Scientist: An arginine on one of the target's loops forms salt bridges with two binder aspartates at once. The target is a DUF1080 domain-containing protein from a Gemmatimonadota bacterium: MATHLSPEEQAEGFTPLFNGTDLNDWRIIGPEEGWEVQNGLIVCNGEGRGWIRPKAMYTDFVLRLDYRNSAGGNSGIFLRTSEEGRPAYQGMEIQIYDVPHDPLNNKSNGAIYDAVAPTSDPSHPAGEWNSIEVSCQGTMVNVIINGREVISCDTSKHPDLKDRLKTGYIGLQNHRSPIDFRNVRIKVS

The starting minibinder, 64 residues long, is: SEPSPEEAAKRAAFDALIERLLEEARQGKPSASLKHQSPAEKKLLNAFPYDPALDDLEDLLRRQ

Here is the predicted structure of the unmutated complex.
């Protein structure tokens, strides 16, 4: 069950980060019991806590993946982060959170966690698949969920983001709720 | 089996810090956010990264 690349993605230079069969090219940070691979999916079952990451570090990239959250589920995508300190604050975290906010705030689904509120939340209901793209190019961070841009941020102009790491790990968070991921692929820029 | 005086002091400092942050978060105060803590306090929080009280704090902060 390999990661799927469209012909356009292949031509653009995307490569798989998840092989579809195991986490041998990944590292589990913290308790290990919450992570499994089933039927081409990275399955976070909600046990334990922590995160998983590919072994390489990245500076400039476009990351694409699908996620299927549980009702009220909480997770996140870490960007340019470190194993030392808190991943959401050493680098950045794109929030995955199946709890509505009105108004949207910097803890809503699609936010740069605790820093930048998304402009909308186009996520599908819990139990359905969402597609997300995260672009990190120099100081610019862009997030597209289900084809709609929800973050467009120049981090050099944000007091809470300007001094974050510019090179580091990409990660997927276990925050004690079930979530599935698939089709994790990246274009290094 | 007994922690050193230094280890006990570190644990006590963490417990006091986390209890203050939990109370501030229950009150909805922005000062409870982890980004607003001093460098020394951040280092202390990082010494106990999987303590259940941090989960409670983060859950409270997300529900604001």
């Amino acid at each position: 069950m390999a990661t799927h690349l469209s012909p356009e993605e292949q031509a653009e230079g995307f490569t798989p980060l998840f092989n579809g069969t195991d986490l041998n090219d990944w590292r589990i940070i913290g308790p290990e019991e919450g992570w499994e691979v089933q039927n081409g999916l990275i399955v976070c079952n909600g046990e334990g806590r922590g995160w998983i990451r590919p072994k390489a570090m990245y500076t400039d990239f476009v990351l694409r993946l699908d996620y299927r959250n549980s009702a009220g589920g909480n997770s996140g995508i870490f960007l340019r982060t470190s194993e030392e300190g808190r991943p959401a604050y050493q680098g950045m975290e794109i929030q995955i959170y199946d709890v509505p906010h009105d108004p949207l705030n910097n803890k809503s689904n699609g936010a740069i966690y605790d820093a930048v509120a998304p402009t909308s939340d186009p996520s599908h209901p819990a139990g359905e698949w969402n597609s997300i793209e995260v672009s990190c190019q120099g100081t610019m961070v862009n997030v597209i969920i289900n084809g709609r841009e929800v973050i467009s941020c120049d981090t050099s102009k944000h007091p809470d983001l300007k001094d974050r790491l510019k090179t580091g790990y990409i990660g997927l968070q276990n925050h004690r709720s079930p979530i599935d991921f698939r089709n994790v692929r990246i274009k290094v820029s | 089996s007994e922690p050193s005086p230094e280890e006990a002091a570190k644990r006590a400092a963490f417990d006091a810090l986390i209890e203050r942050l939990l109370e501030e978060a229950r009150q909805g105060k922005p000062s409870a956010s982890l980004k607003h803590q001093s460098p020394a306090e951040k280092k202390l929080l990082n010494a106990f990264p999987y303590d259940p009280a941090l989960d409670d704090l983060e859950d409270l902060l997300r529900r604001q």

Colleague: That arginine is Arg176. All the structures and binding outcomes here are computed, not measured.

Scientist: What does R62I do, in the binder's third helix?

Colleague: Arg62 lies against the target's Tyr97 and Tyr113. The mutation is predicted to strengthen binding and enters the working design. Ile62 keeps Tyr97 and makes a backbone hydrogen bond to target His101, while binder Glu58 and Asp59 gain contacts with target His175. A compact hydrophobe may suit this aromatic patch better than a long cation.

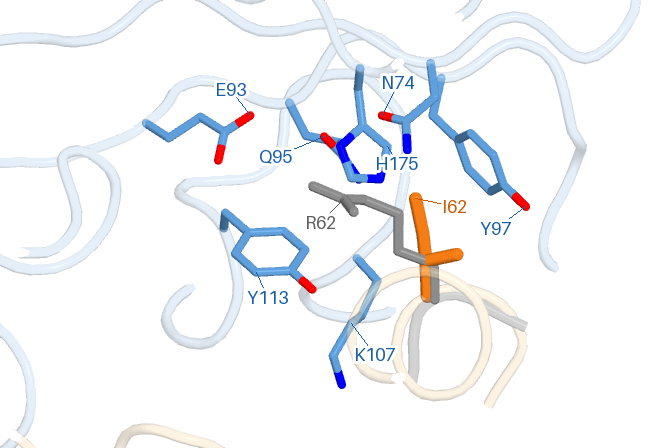
R62I near target Tyr97, Tyr113 and His175, with the old side chain gray, the new one orange and target residues blue. Throughout, dashed lines are the polar contacts of just the one model drawn; the text goes by what most predictions agree on, which may be fewer bonds.

Scientist: And K35F, in a binder loop?

Colleague: Lys35 touches target Asp114 and Asp160, hydrogen bonding to the former's backbone and forming a salt bridge with the latter. Phenylalanine is predicted to weaken binding greatly, and no reliable pose emerges. This design may depend on those polar links, so the lysine stays.

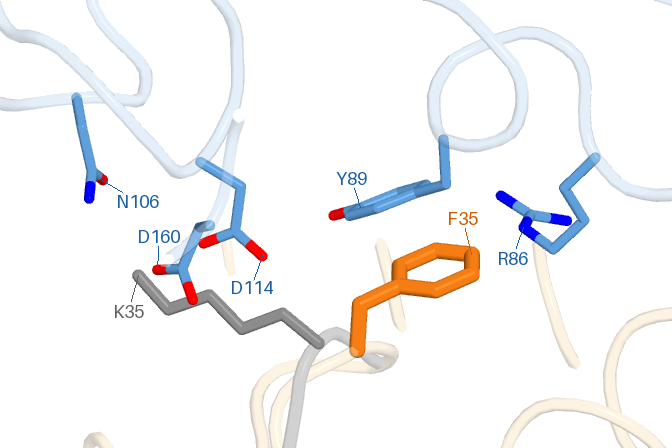
K35F with target Tyr89, Asp114 and Asp160.

Scientist: How about D55A, in the third helix?

Colleague: Asp55 forms salt bridges with target Arg49 and Arg176. Alanine is predicted to strengthen binding, and it carries forward. It still touches both arginines, while binder Asp56 picks up a bridge to Arg176. Binder Tyr50 gains contact with target Gly50, and its backbone hydrogen bond to Arg49 gives way to one from Pro49. A smaller side chain probably lets its neighbors settle more favorably.

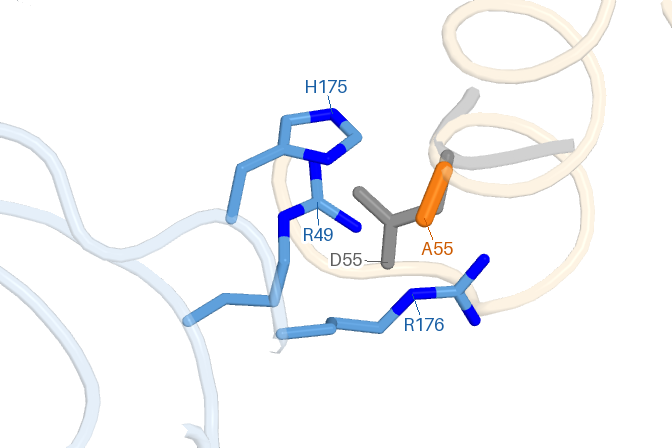
D55A with target Arg49, His175 and Arg176.

Scientist: What happens with D51L?

Colleague: Asp51, in a binder loop, only grazes target Arg49. Predicted binding weakens, so we keep aspartate. Leucine makes just as little contact, which leaves the result unexplained.

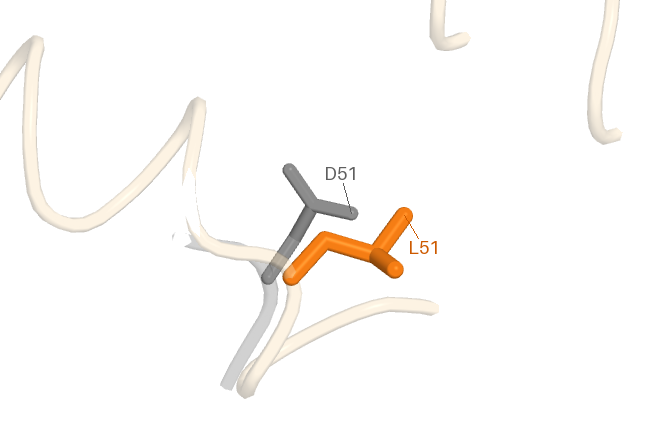
D51L, with no target residue close enough to draw.

Scientist: And E58Q, in the third helix?

Colleague: Glu58 bridges to target Arg49 and Arg86 and hydrogen bonds to His175. Glutamine is predicted to weaken binding sharply and is dropped. It merely rests against His175, and new hydrogen bonds from binder Asn46, Tyr50 and Asp51 apparently cannot compensate. With the shape so similar, the missing charge is the likely cause.

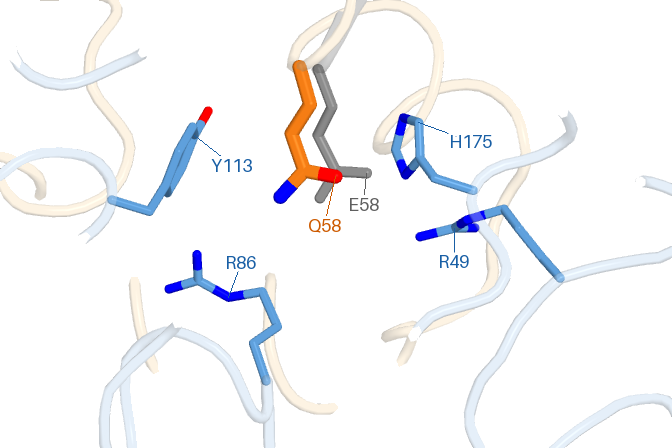
E58Q with target Arg49, Arg86 and His175.

Scientist: What about K35F on the present working design, with Ala55?

Colleague: Lys35 has its earlier links to target Asp114 and Asp160, and also lies against Tyr89. This time predicted binding is essentially unchanged, and lysine is retained. Phe35 touches target Tyr89, Asp160 and Arg164. Around target Arg86, binder Leu45 and Asn46 gain contacts as Leu34 and Glu58 lose theirs. That rearrangement may offset the loss, so a mutation's cost can depend on its background.

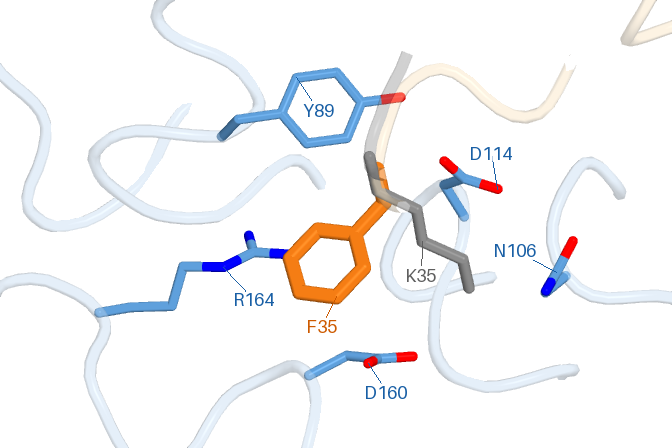
K35F with target Tyr89, Asp114, Asp160 and Arg164.

Scientist: What does S33A do in the same loop?

Colleague: Ser33 hydrogen bonds to target Asp114. The candidate is predicted to weaken binding severely and is set aside. It has no dependable pose. Alanine lacks only the hydroxyl, which suggests that this bond helps anchor the loop.

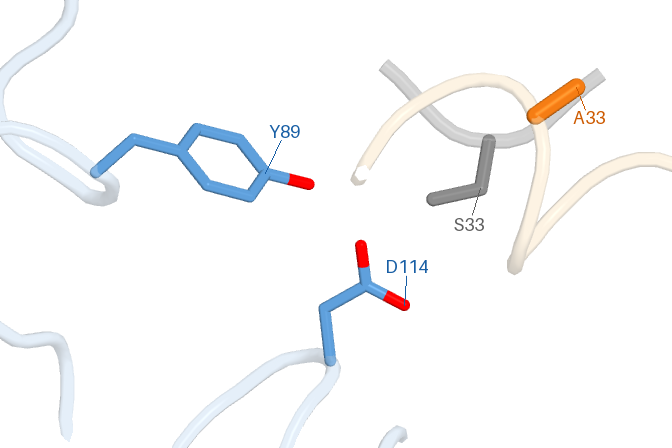
S33A laid onto the earlier design's pose, with target Tyr89 and Asp114.

Scientist: And D56Q, in the third helix?

Colleague: Asp56 makes a salt bridge with target Arg176. Glutamine is predicted to weaken binding, so aspartate remains. Gln56 finds no lasting partner, binder Ala55 loses target Arg49, and Asp59 loses its bond to target His175. The charge probably helps seat this stretch of helix.

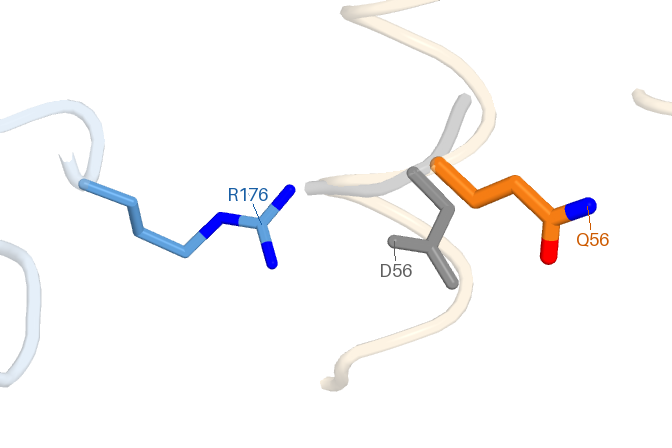
D56Q with target Arg176.

Scientist: How does Y50D fare?

Colleague: Tyr50, in a binder loop, covers target Gly30, Pro31, Arg49 and Gly50. Predicted binding weakens greatly, and we keep tyrosine. Aspartate only brushes Arg49, while binder Asn46 and Leu54 lose target Gly85 and Arg86, respectively. Glycines and proline offer a surface that a broad ring can cover and a short acid probably cannot.

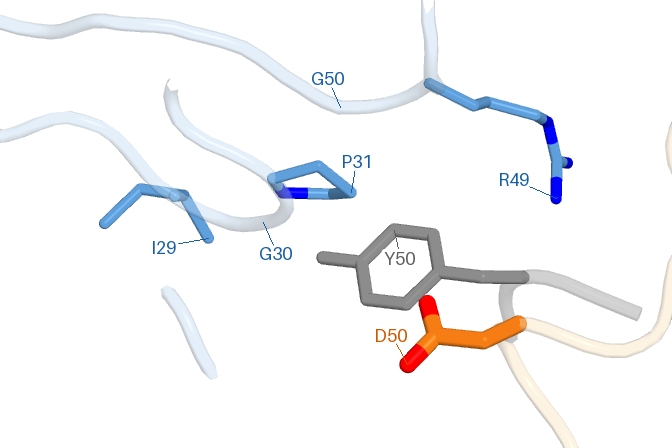
Y50D with target Gly30, Pro31, Arg49 and Gly50.

Scientist: And L45F, in the second helix?

Colleague: Leu45 makes only glancing contact with target Arg86. Phenylalanine is predicted to weaken binding drastically and is discarded. No trustworthy pose results. So slight a contact doesn't explain this, though the ring might disturb the binder's own packing.

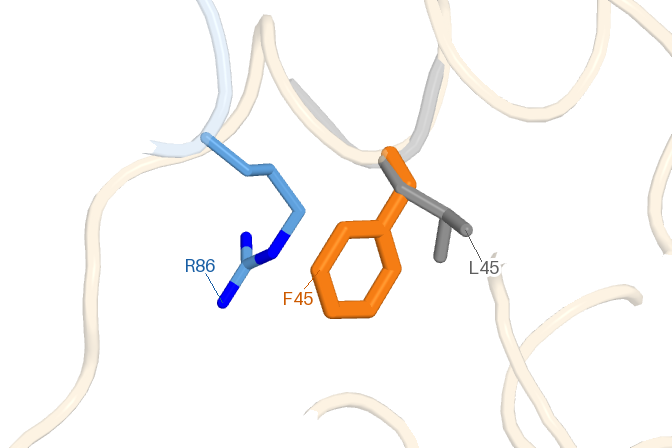
L45F laid onto the earlier design's pose, with target Arg86.

Scientist: What about A55V?

Colleague: Ala55 sits against target Arg49 and Arg176. Valine is predicted to weaken binding, so alanine stays. Both contacts persist, but binder Pro49 loses its backbone bond to Arg49, and Ile62 loses target Asn74. The branched side chain may nudge the helix out of place.

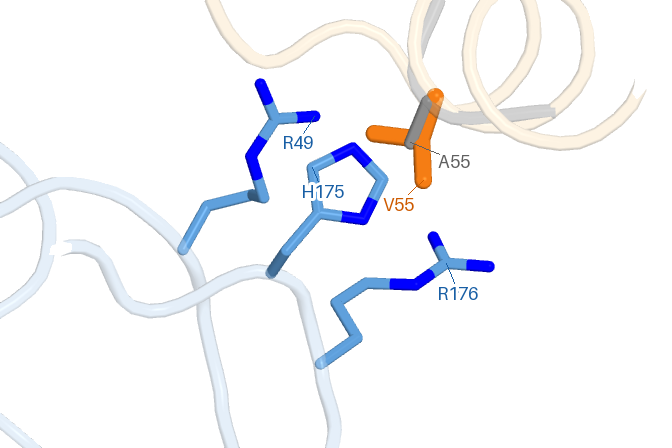
A55V with target Arg49, His175 and Arg176.

Scientist: And P52E, early in the third helix?

Colleague: Pro52 hardly reaches target Arg176. The mutation is predicted to strengthen binding and joins the working design. Glu52 makes a salt bridge with Arg176, which probably outweighs the loss of binder Pro49's backbone bond to target Arg49.

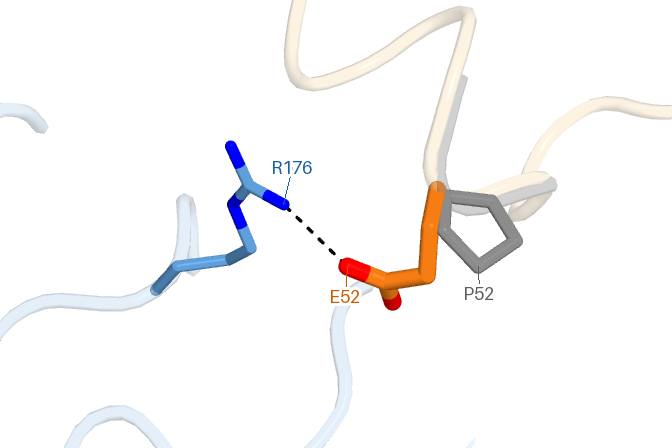
P52E with target Arg176.

Scientist: What does A55N do?

Colleague: Ala55 now rests on target Arg176. With asparagine, predicted binding weakens, and alanine is kept. Asn55 touches both arginines and hydrogen bonds to target Arg49, but binder Asp56 and Asp59 lose their bridges to Arg176. Aspartate, valine and asparagine all trail alanine here, which suggests that space is tight.

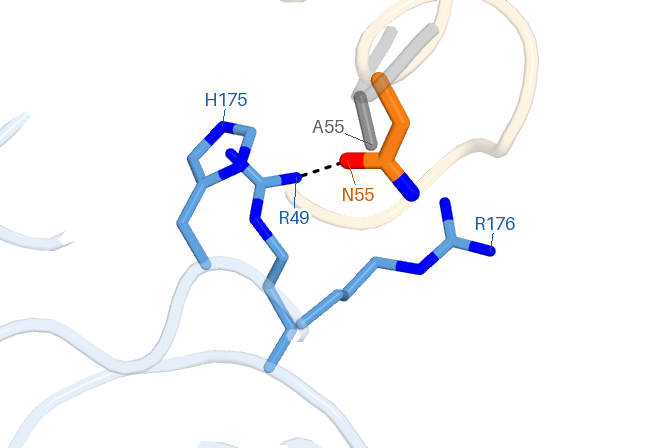
A55N with target Arg49, His175 and Arg176.

Scientist: And E58I?

Colleague: Glu58 currently bridges to target Arg86 and hydrogen bonds to His175. Isoleucine is predicted to weaken binding and is not adopted. It lies against His175 with neither polar link, and binder Ile62 loses target Asn74. As with glutamine, the lost charge probably matters.

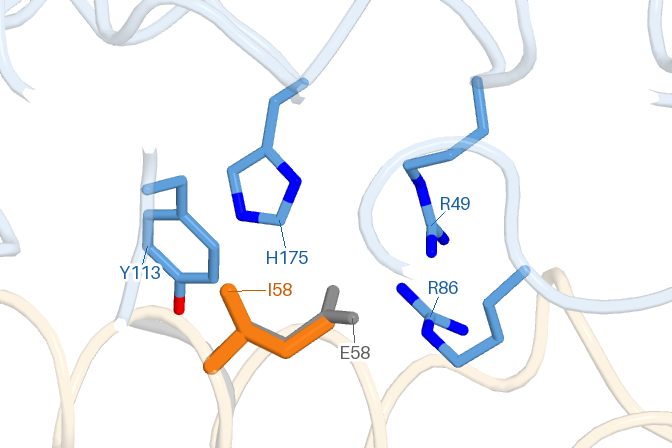
E58I with target Arg49, Arg86 and His175.

Scientist: How about L54F, also in the third helix?

Colleague: Leu54 just skims target Arg86. The candidate is predicted to weaken binding markedly, so leucine remains. Phe54 presses against Arg86 and binder Glu58 gains packing with target His175, but binder Leu34 loses Arg86. The ring may crowd that arginine, although the contacts hardly account for so large an effect.

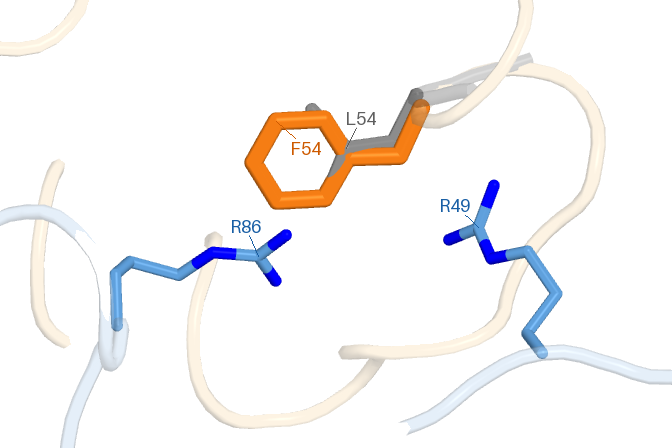
L54F with target Arg49 and Arg86.

Scientist: Where does that leave the design?

Colleague: The best design combines R62I, D55A and P52E. It has a confidently modelled interface and is predicted to bind far more strongly than the start: SEPSPEEAAKRAAFDALIERLLEEARQGKPSASLKHQSPAEKKLLNAFPYDEALADLEDLLIRQ

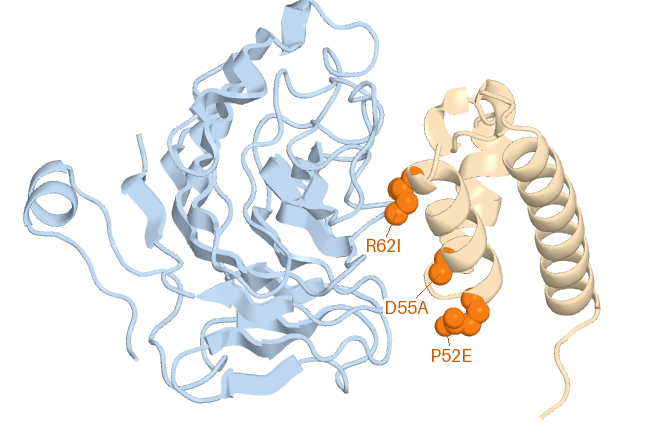
The final complex, with the target pale blue, the binder pale orange and side chains that differ from the start as orange spheres.

Scientist: So what does this target want from a binder?

Colleague: The predictions favor acids along the third helix: Glu52, Asp56 and Asp59 around target Arg176, and Glu58 against target Arg86 and His175. Among them, position 55 does best with a small alanine, even at the cost of its own salt bridges. Position 62 suits a hydrophobe such as isoleucine against target Tyr97 and Tyr113.

In the binder's loops, they favor Ser33's hydroxyl for target Asp114 and Tyr50's ring over target Gly30, Pro31 and Gly50. Lys35 is the safer partner for target Asp114 and Asp160, since phenylalanine is tolerated in only one of two backgrounds. They argue against neutralizing 56 or 58, enlarging 55, putting leucine at 51, or placing phenylalanine at 45 or 54, however little those leucines seem to touch the target.